Scientist: The target is a DUF2007 domain-containing protein from Sphingomonadales, or one domain of it: MSLVELGRFNRNEAHIVVARLEADGIPAIAFDGETSIGEGSWFLIPVRVMVDEDDLDDARAALA

The starting design is an 82-residue minibinder: QKKLSSEAQLIALKNGQLALKDTIKEAKKALAAAGDDDDGEIKQIIEFFASIDFSGMSNKELADFYKNNWRPILKIMKLVQQ

Here is the predicted structure of the unmutated complex.
Amino acid sequence: MSLVELGRFNRNEAHIVVARLEADGIPAIAFDGETSIGEGSWFLIPVRVMVDEDDLDDARAALA
Amino acid sequence: QKKLSSEAQLIALKNGQLALKDTIKEAKKALAAAGDDDDGEIKQIIEFFASIDFSGMSNKELADFYKNNWRPILKIMKLVQQ
Repeated sequence: MSLVELGRFNRNEAHIVVARLEADGIPAIAFDGETSIGEGSWFLIPVRVMVDEDDLDDARAALA
Repeated sequence: QKKLSSEAQLIALKNGQLALKDTIKEAKKALAAAGDDDDGEIKQIIEFFASIDFSGMSNKELADFYKNNWRPILKIMKLVQQ
């Protein structure tokens, strides 16, 4: 199983996206991204939503 | 096989519910700040969602809600993005 990044979302959106995918039985994981402080990106808290590579097309269809 | 426990699915559904309640609150604030000039569709969606008691939904009802209302949910999320 290989996890791939579906997209990046703010915190609330990530939870809603994961819930939508899980409602269809598509497993998804929300990772809080590590943001390097000192490069001018310190206010970004993008959450990466990861899915199985084999589920990526189905996940994208669910979110369309 | 990729194995997810039923607990992980249930947690995800509940986390989404809490995030959606927060998002509805933020959408109401954004609508009030923009004034009353919209076409009314997003206002109707927000009022409908605000009337829902999500805490009373079973896990199946909640899963069905996400699936059946995904397009309105997307519109609310886009409104809150600034």

How does it sit?

Colleague: Every structure and binding outcome here is computed, not measured. The binder's first and third helices lie against a target helix. From the first, Gln9 and Ala12 meet target Glu22, Leu13 meets target Ala23, and Ala19 and Leu20 meet target Ile16. From the third, Ala63, Tyr66 and Lys67 gather around target Ala23, while Trp70 and Met77 reach target Ile16.

Scientist: Binder Asp22 grazes target Asn12, and binder Ile73 grazes target Ile16. How would binding shift with aspartate 22 to glutamine and isoleucine 73 to aspartate?

Colleague: It is predicted to weaken greatly. Both new residues press closer to those partners, but binder Leu13 leaves target Ala23. A charge against hydrophobic target Ile16 may be costly.

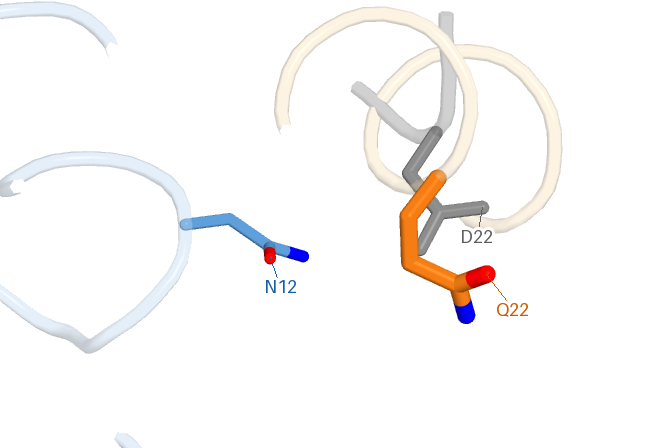
Aspartate 22 to glutamine beside target Asn12, with the old side chain gray, the new one orange and the target blue. The close-ups each come from a single predicted structure, whose polar contacts are dashed; the text goes by what most predictions agree on, which may be fewer bonds.

Scientist: Does a mutant with glycine 16 to methionine, alanine 19 to tyrosine and glutamine 81 to tyrosine enhance binding? Binder Gly16 skims target His15, Ile16 and Ala19; binder Ala19 contacts target Asn12, His15 and Ile16; binder Gln81 brushes target Glu13.

Colleague: No, predicted binding falls sharply, and no reliable complex emerges. Bulk at binder positions 16 and 19 may hold the helices apart.

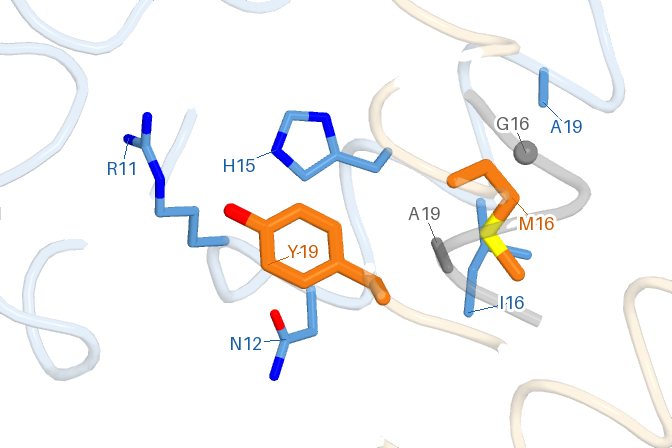
Alanine 19 to tyrosine and glycine 16 to methionine near target Asn12, His15 and Ile16.

Scientist: Binder Ala63 touches target Ala23. Binder Trp70 lies against target Ile16, Val17, Arg20 and Leu63, hydrogen-bonding to that leucine's backbone. Is alanine 63 to methionine with tryptophan 70 to glutamate a gain or a loss?

Colleague: Seemingly a large loss, with no convincing placement predicted. Glutamate probably cannot replace the ring's broad nonpolar surface, though methionine may also crowd its site.

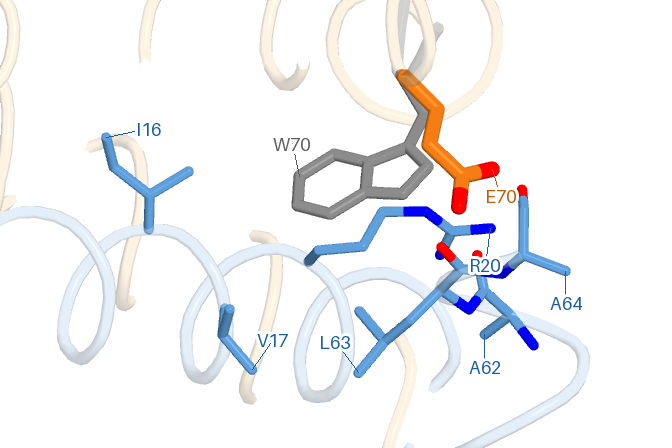
Tryptophan 70 to glutamate, overlaid on the parent's pose near target Ile16, Arg20 and Leu63.

Scientist: Binder Tyr66 covers target Ala19, Arg20 and Ala23, sharing the last with binder Ala63. What would alanine 63 to phenylalanine and tyrosine 66 to lysine do?

Colleague: Binding is expected to weaken severely, and the pose becomes uncertain. The small target alanines may suit neither added bulk nor a charge replacing an aromatic ring.

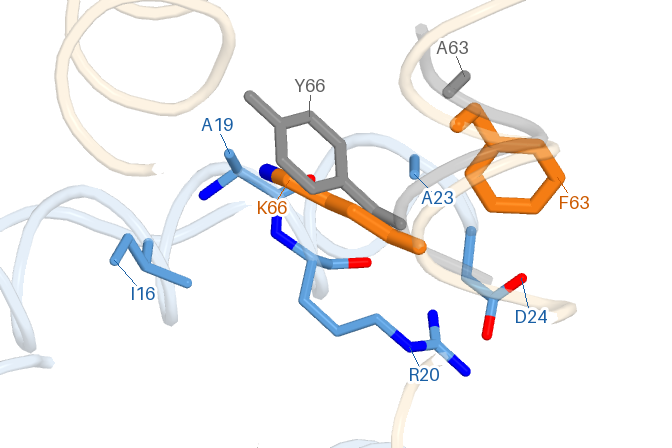
Tyrosine 66 to lysine and alanine 63 to phenylalanine, overlaid on the parent's pose near target Ala19, Arg20 and Ala23.

Scientist: Does glutamine 1 to serine with asparagine 59 to threonine improve binding? Neither binder residue, at the tip and in the third helix respectively, steadily touches the target.

Colleague: Yes, predicted binding improves, and this mutant becomes the parent sequence. Neither new residue makes steady contact. Binder Leu13 gains target Ala19 and binder Trp70 loses target Val17, which hardly explains the improvement.

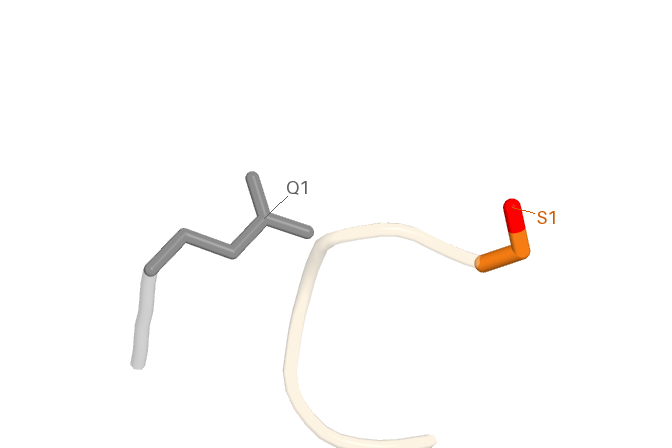
Glutamine 1 to serine, with the old binder overlaid on the new pose and no target residue nearby.

Scientist: Binder Tyr66, Lys67 and Trp70 all touch target Arg20 in this parent. Would you call tyrosine 66 to phenylalanine, lysine 67 to tyrosine and tryptophan 70 to glutamine a gain or a loss?

Colleague: A large predicted loss. Binder Gln70 hydrogen-bonds to target Arg20 but gives up target Ile16 and Leu63. Binder Phe66 keeps only target Ala19, and binder Tyr67 scarcely reaches target Ala23 and Asp24. Thinner packing is the likely cause.

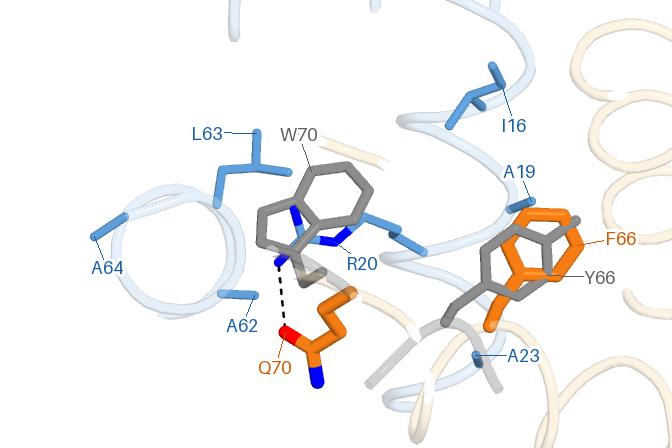
Tryptophan 70 to glutamine and tyrosine 66 to phenylalanine near target Ala19, Arg20 and Leu63.

Scientist: Binder Ala12 rests on target Glu22, and binder Leu13 on target Ala19 and Ala23. How would binding respond to alanine 12 to leucine and leucine 13 to valine?

Colleague: It is predicted to weaken greatly. Binder Leu12 only grazes target Ala19, binder Val13 loses steady contact, and binder Gln9 loses its hydrogen bond to the target Glu22 backbone. Leucine may be too large for its site and valine too short.

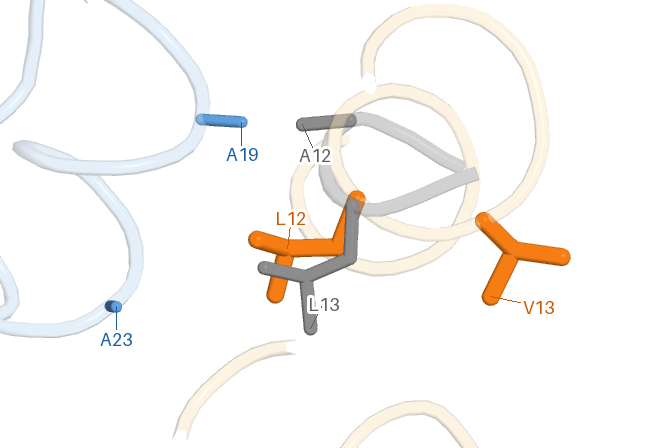
Alanine 12 to leucine and leucine 13 to valine near target Ala19 and Ala23, with the old binder overlaid on the new pose.

Scientist: Does leucine 4 to alanine with alanine 19 to glutamate enhance binding? Binder Leu4, in a loop, touches target Pro27, and binder Ala19 touches target Asn12 and Ile16.

Colleague: No, it reduces predicted binding. Binder Glu19 hydrogen-bonds to target Asn12 and lies against His15 and Ile16, while binder Ala4 loses the proline. Lost packing or a partly buried charge could outweigh the new bond.

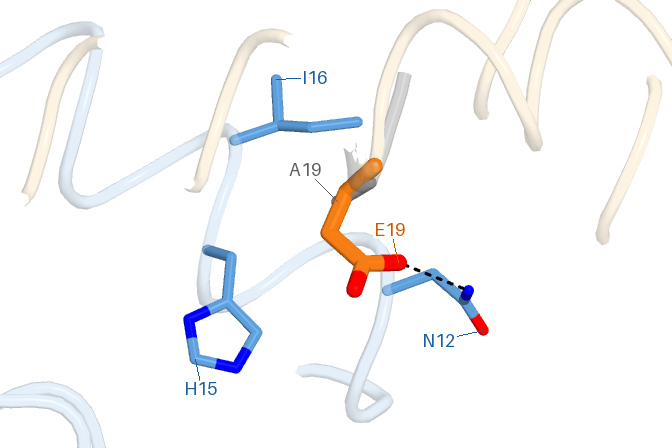
Alanine 19 to glutamate beside target Asn12, His15 and Ile16.

Scientist: Is glutamate 7 to isoleucine, glycine 16 to aspartate and lysine 28 to arginine a gain or a loss? Of these first-helix binder residues, only Gly16 makes even light steady contact, around target Ile16.

Colleague: Seemingly a heavy loss, with no dependable pose predicted. Aspartate probably forces volume and charge into a tight, largely nonpolar gap.

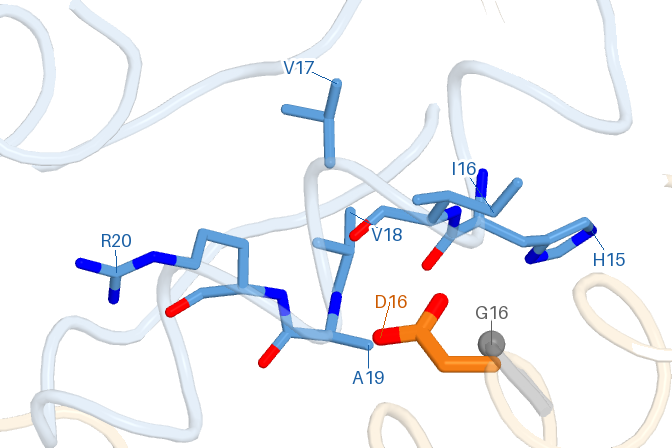
Glycine 16 to aspartate, overlaid on the parent's pose near target His15, Ile16 and Ala19.

Scientist: Binder Gln44, in the second helix, and Thr59 make no steady contact, while binder Tyr66 touches target Ala19 and Arg20. How would binding shift with glutamine 44 to aspartate, threonine 59 to aspartate and tyrosine 66 to phenylalanine?

Colleague: Predicted binding holds about level, so the parent sequence stays. Binder Phe66 keeps target Ala19, and binder Lys67 gains a salt bridge with target Asp24, but binder Ala19 and Leu20 leave target Ile16. The tyrosine hydroxyl appears dispensable.

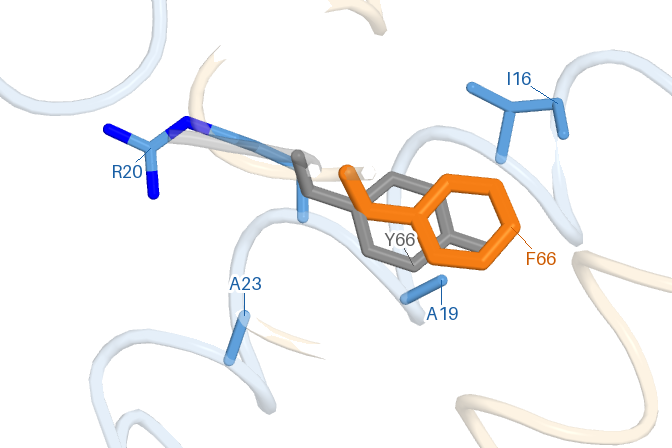
Tyrosine 66 to phenylalanine near target Ala19, Arg20 and Ala23.

Scientist: Does leucine 13 to methionine with lysine 67 to serine strengthen binding? Binder Leu13 covers target Ala19 and Ala23, and binder Lys67 runs along target Arg20 and Ala23.

Colleague: No, computed binding is about unaltered, and neither mutation is kept. Binder Met13 covers both alanines, and binder Ser67 hydrogen-bonds to target Asp24. Each seems an adequate substitute.

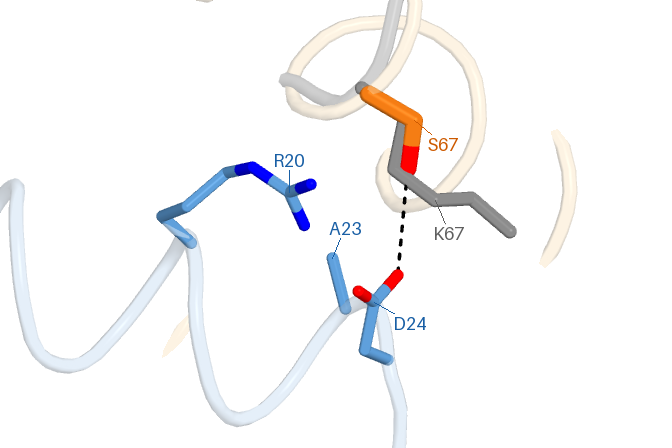
Lysine 67 to serine near target Arg20, Ala23 and Asp24.

Scientist: Binder Leu20 touches target Ile16, binder Ala63 target Ala23, and binder Tyr66 target Ala19 and Arg20. Is leucine 20 to isoleucine, alanine 63 to serine and tyrosine 66 to asparagine a gain or a loss?

Colleague: A large predicted loss. Binder Ile20 keeps its contact and binder Ser63 adds a hydrogen bond to the target Ala23 backbone. However, binder Asn66 and Lys67 leave target Arg20, and binder Trp70 loses target Ile16 and its backbone bond. Removing the tyrosine ring may loosen the whole patch.

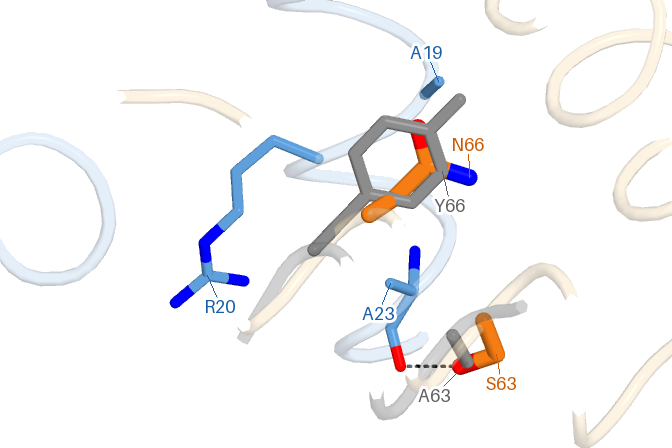
Tyrosine 66 to asparagine and alanine 63 to serine near target Ala19, Arg20 and Ala23.

Scientist: What would glycine 16 to serine, tryptophan 70 to histidine and glutamine 81 to tryptophan do? Binder Gly16 and Gln81 skim the target helix, while binder Trp70 spans target Ile16, Arg20 and Leu63.

Colleague: Binding is expected to drop steeply. Binder His70 hydrogen-bonds to target Arg20 and the Ala62 backbone but misses Ile16, and binder Trp81 meets target Asn12. Binder Leu13 loses both target alanines, perhaps because serine, though still touching lightly, nudges the first helix.

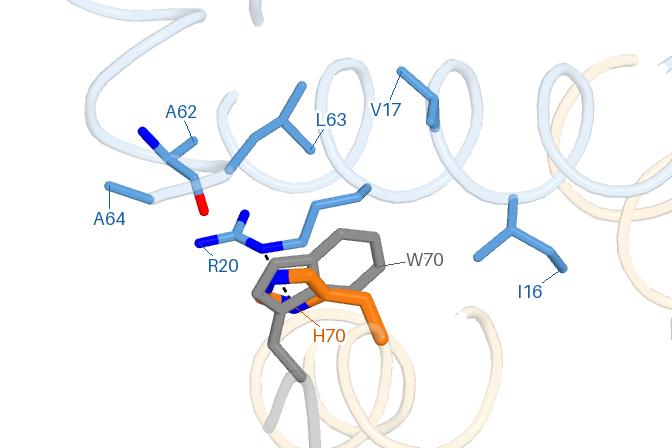
Tryptophan 70 to histidine near target Ile16, Arg20, Ala62 and Leu63.

Scientist: Does glycine 16 to tyrosine with glutamine 81 to tyrosine enhance binding? The old binder residues sit lightly by target Ile16 and Glu13, respectively.

Colleague: No, predicted binding is far poorer, with no settled arrangement. A ring probably cannot fit where glycine lets the helices approach.

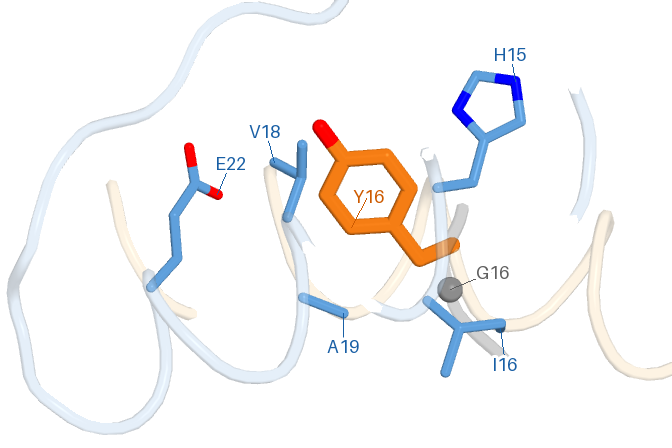
Glycine 16 to tyrosine near target His15, Ile16 and Ala19.

Scientist: Binder Ala19 contacts target Asn12 and Ile16, which binder Thr23 just brushes. Is alanine 19 to serine with threonine 23 to leucine a gain or a loss?

Colleague: Seemingly a major loss, as the prediction cannot place the binder reliably. Serine's polarity or leucine's bulk could be responsible, but there are no contacts to distinguish them.

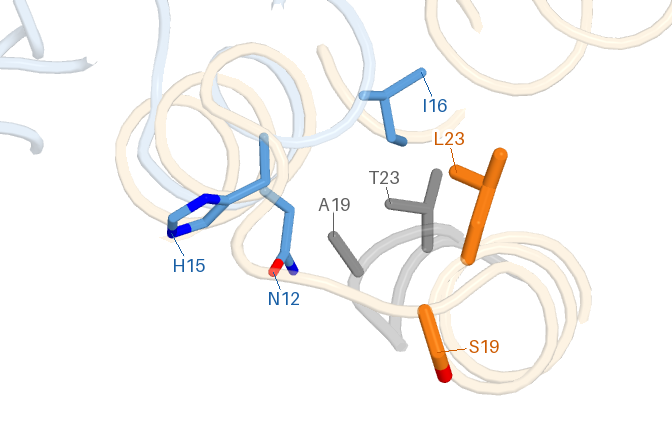
Alanine 19 to serine and threonine 23 to leucine, overlaid on the parent's pose near target Asn12, His15 and Ile16.

Scientist: How would binding change with glycine 16 to serine and tyrosine 66 to glutamine? Both binder residues border target Ala19, and the tyrosine also touches target Arg20.

Colleague: It is predicted to weaken greatly. Binder Ser16 presses on target Ile16, binder Gln66 keeps only target Ala19, and binder Leu13 again loses both alanines. That repetition casts suspicion on serine, although the missing ring may matter too.

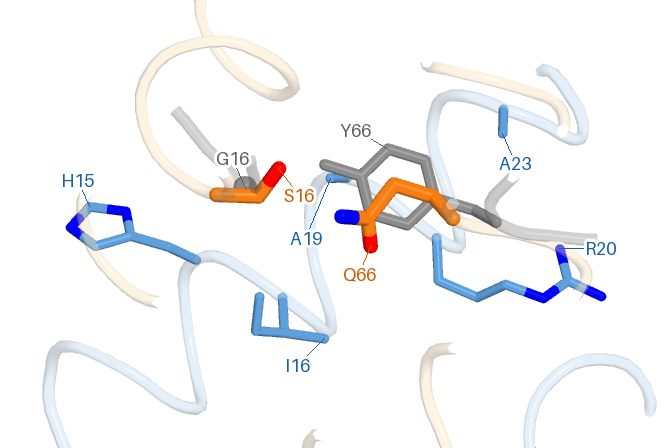
Tyrosine 66 to glutamine and glycine 16 to serine near target Ile16, Ala19 and Arg20.

Scientist: Does serine 6 to proline, leucine 13 to phenylalanine and tyrosine 66 to phenylalanine enhance binding? Binder Ser6 makes no steady contact, binder Leu13 touches target Ala19 and Ala23, and binder Tyr66 touches target Ala19 and Arg20.

Colleague: Yes, it enhances predicted binding and becomes the parent sequence. Binder Phe13 covers both alanines, and binder Phe66 keeps target Ala19. The binder gains contacts with target His15 and Ile26 while shedding some with Ile16. A broader ring may cover the alanines better, and proline may steady the start of the first helix, but no mutation can be credited alone.

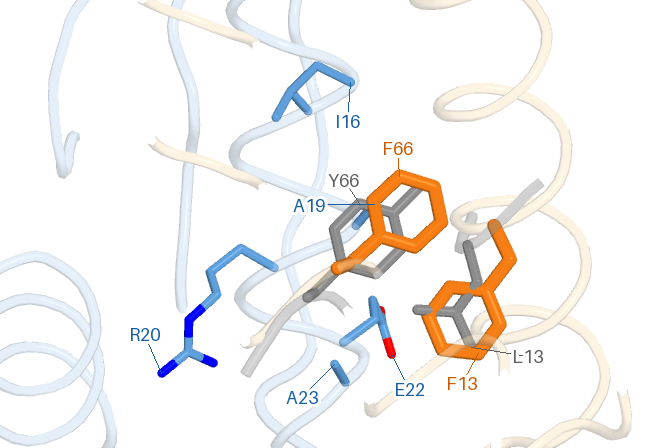
Leucine 13 to phenylalanine and tyrosine 66 to phenylalanine near target Ala19, Arg20 and Ala23.

Scientist: With binder Phe13 on those alanines and binder Trp70 on target Arg20 and Leu63, is phenylalanine 13 to methionine with tryptophan 70 to phenylalanine a gain or a loss?

Colleague: A predicted loss. Both keep their partners, with binder Met13 adding target Glu22 and binder Phe70 adding target Ile16, while some contacts elsewhere slip. The contacts give no clear explanation, though reduced aromatic surface may matter.

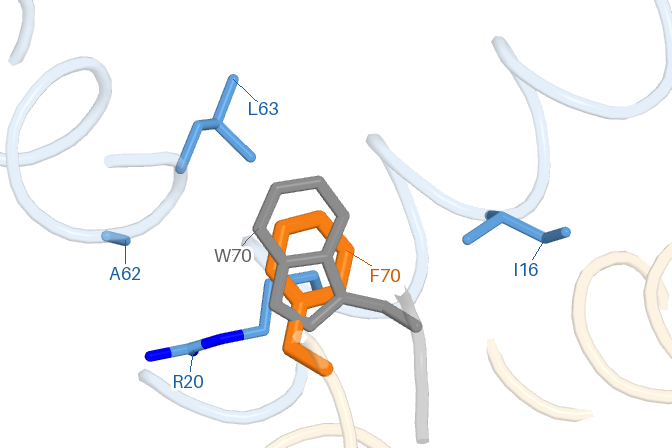
Tryptophan 70 to phenylalanine near target Ile16, Arg20 and Leu63.

Scientist: Which design comes out best?

Colleague: The one carrying glutamine 1 to serine, serine 6 to proline, leucine 13 to phenylalanine, asparagine 59 to threonine and tyrosine 66 to phenylalanine. It is predicted to bind far better than the start, with a confidently modelled interface: SKKLSPEAQLIAFKNGQLALKDTIKEAKKALAAAGDDDDGEIKQIIEFFASIDFSGMSTKELADFFKNNWRPILKIMKLVQQ

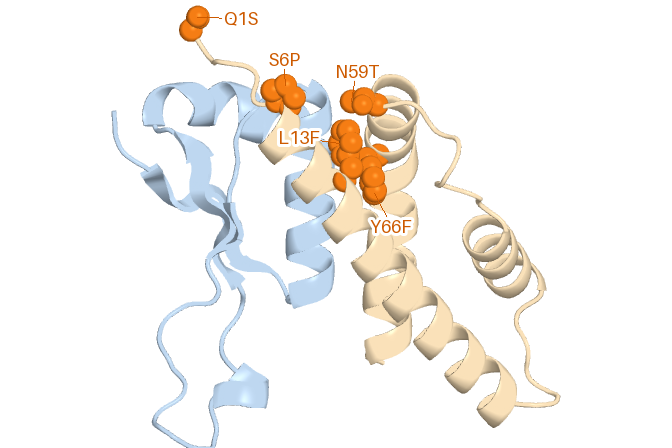
The final complex, with the target pale blue, the binder pale orange and side chains that differ from the start as orange spheres.

Scientist: What does this target want from a binder?

Colleague: The predictions favor close nonpolar packing along its helix. That means phenylalanine at binder position 13 over target Ala19 and Ala23, phenylalanine or tyrosine at binder position 66, and binder Trp70 against target Arg20 and Leu63. In the final model, binder Ile73, Leu74 and Met77 cover target Ile16. At the edges, binder Gln9 hydrogen-bonds to the target Glu22 backbone, and binder Lys67 and Lys78 form salt bridges with target Asp24 and Glu13, although serine seems tolerated at binder position 67.

Where the helices come close, the predictions favor keeping binder Gly16 and the alanines at 12, 19 and 63. They argue against bulk or charge there, aspartate at binder position 73, and polar replacements for the rings at 66 and 70, even when these add hydrogen bonds. Because every mutant combines mutations, each of these preferences remains an inference.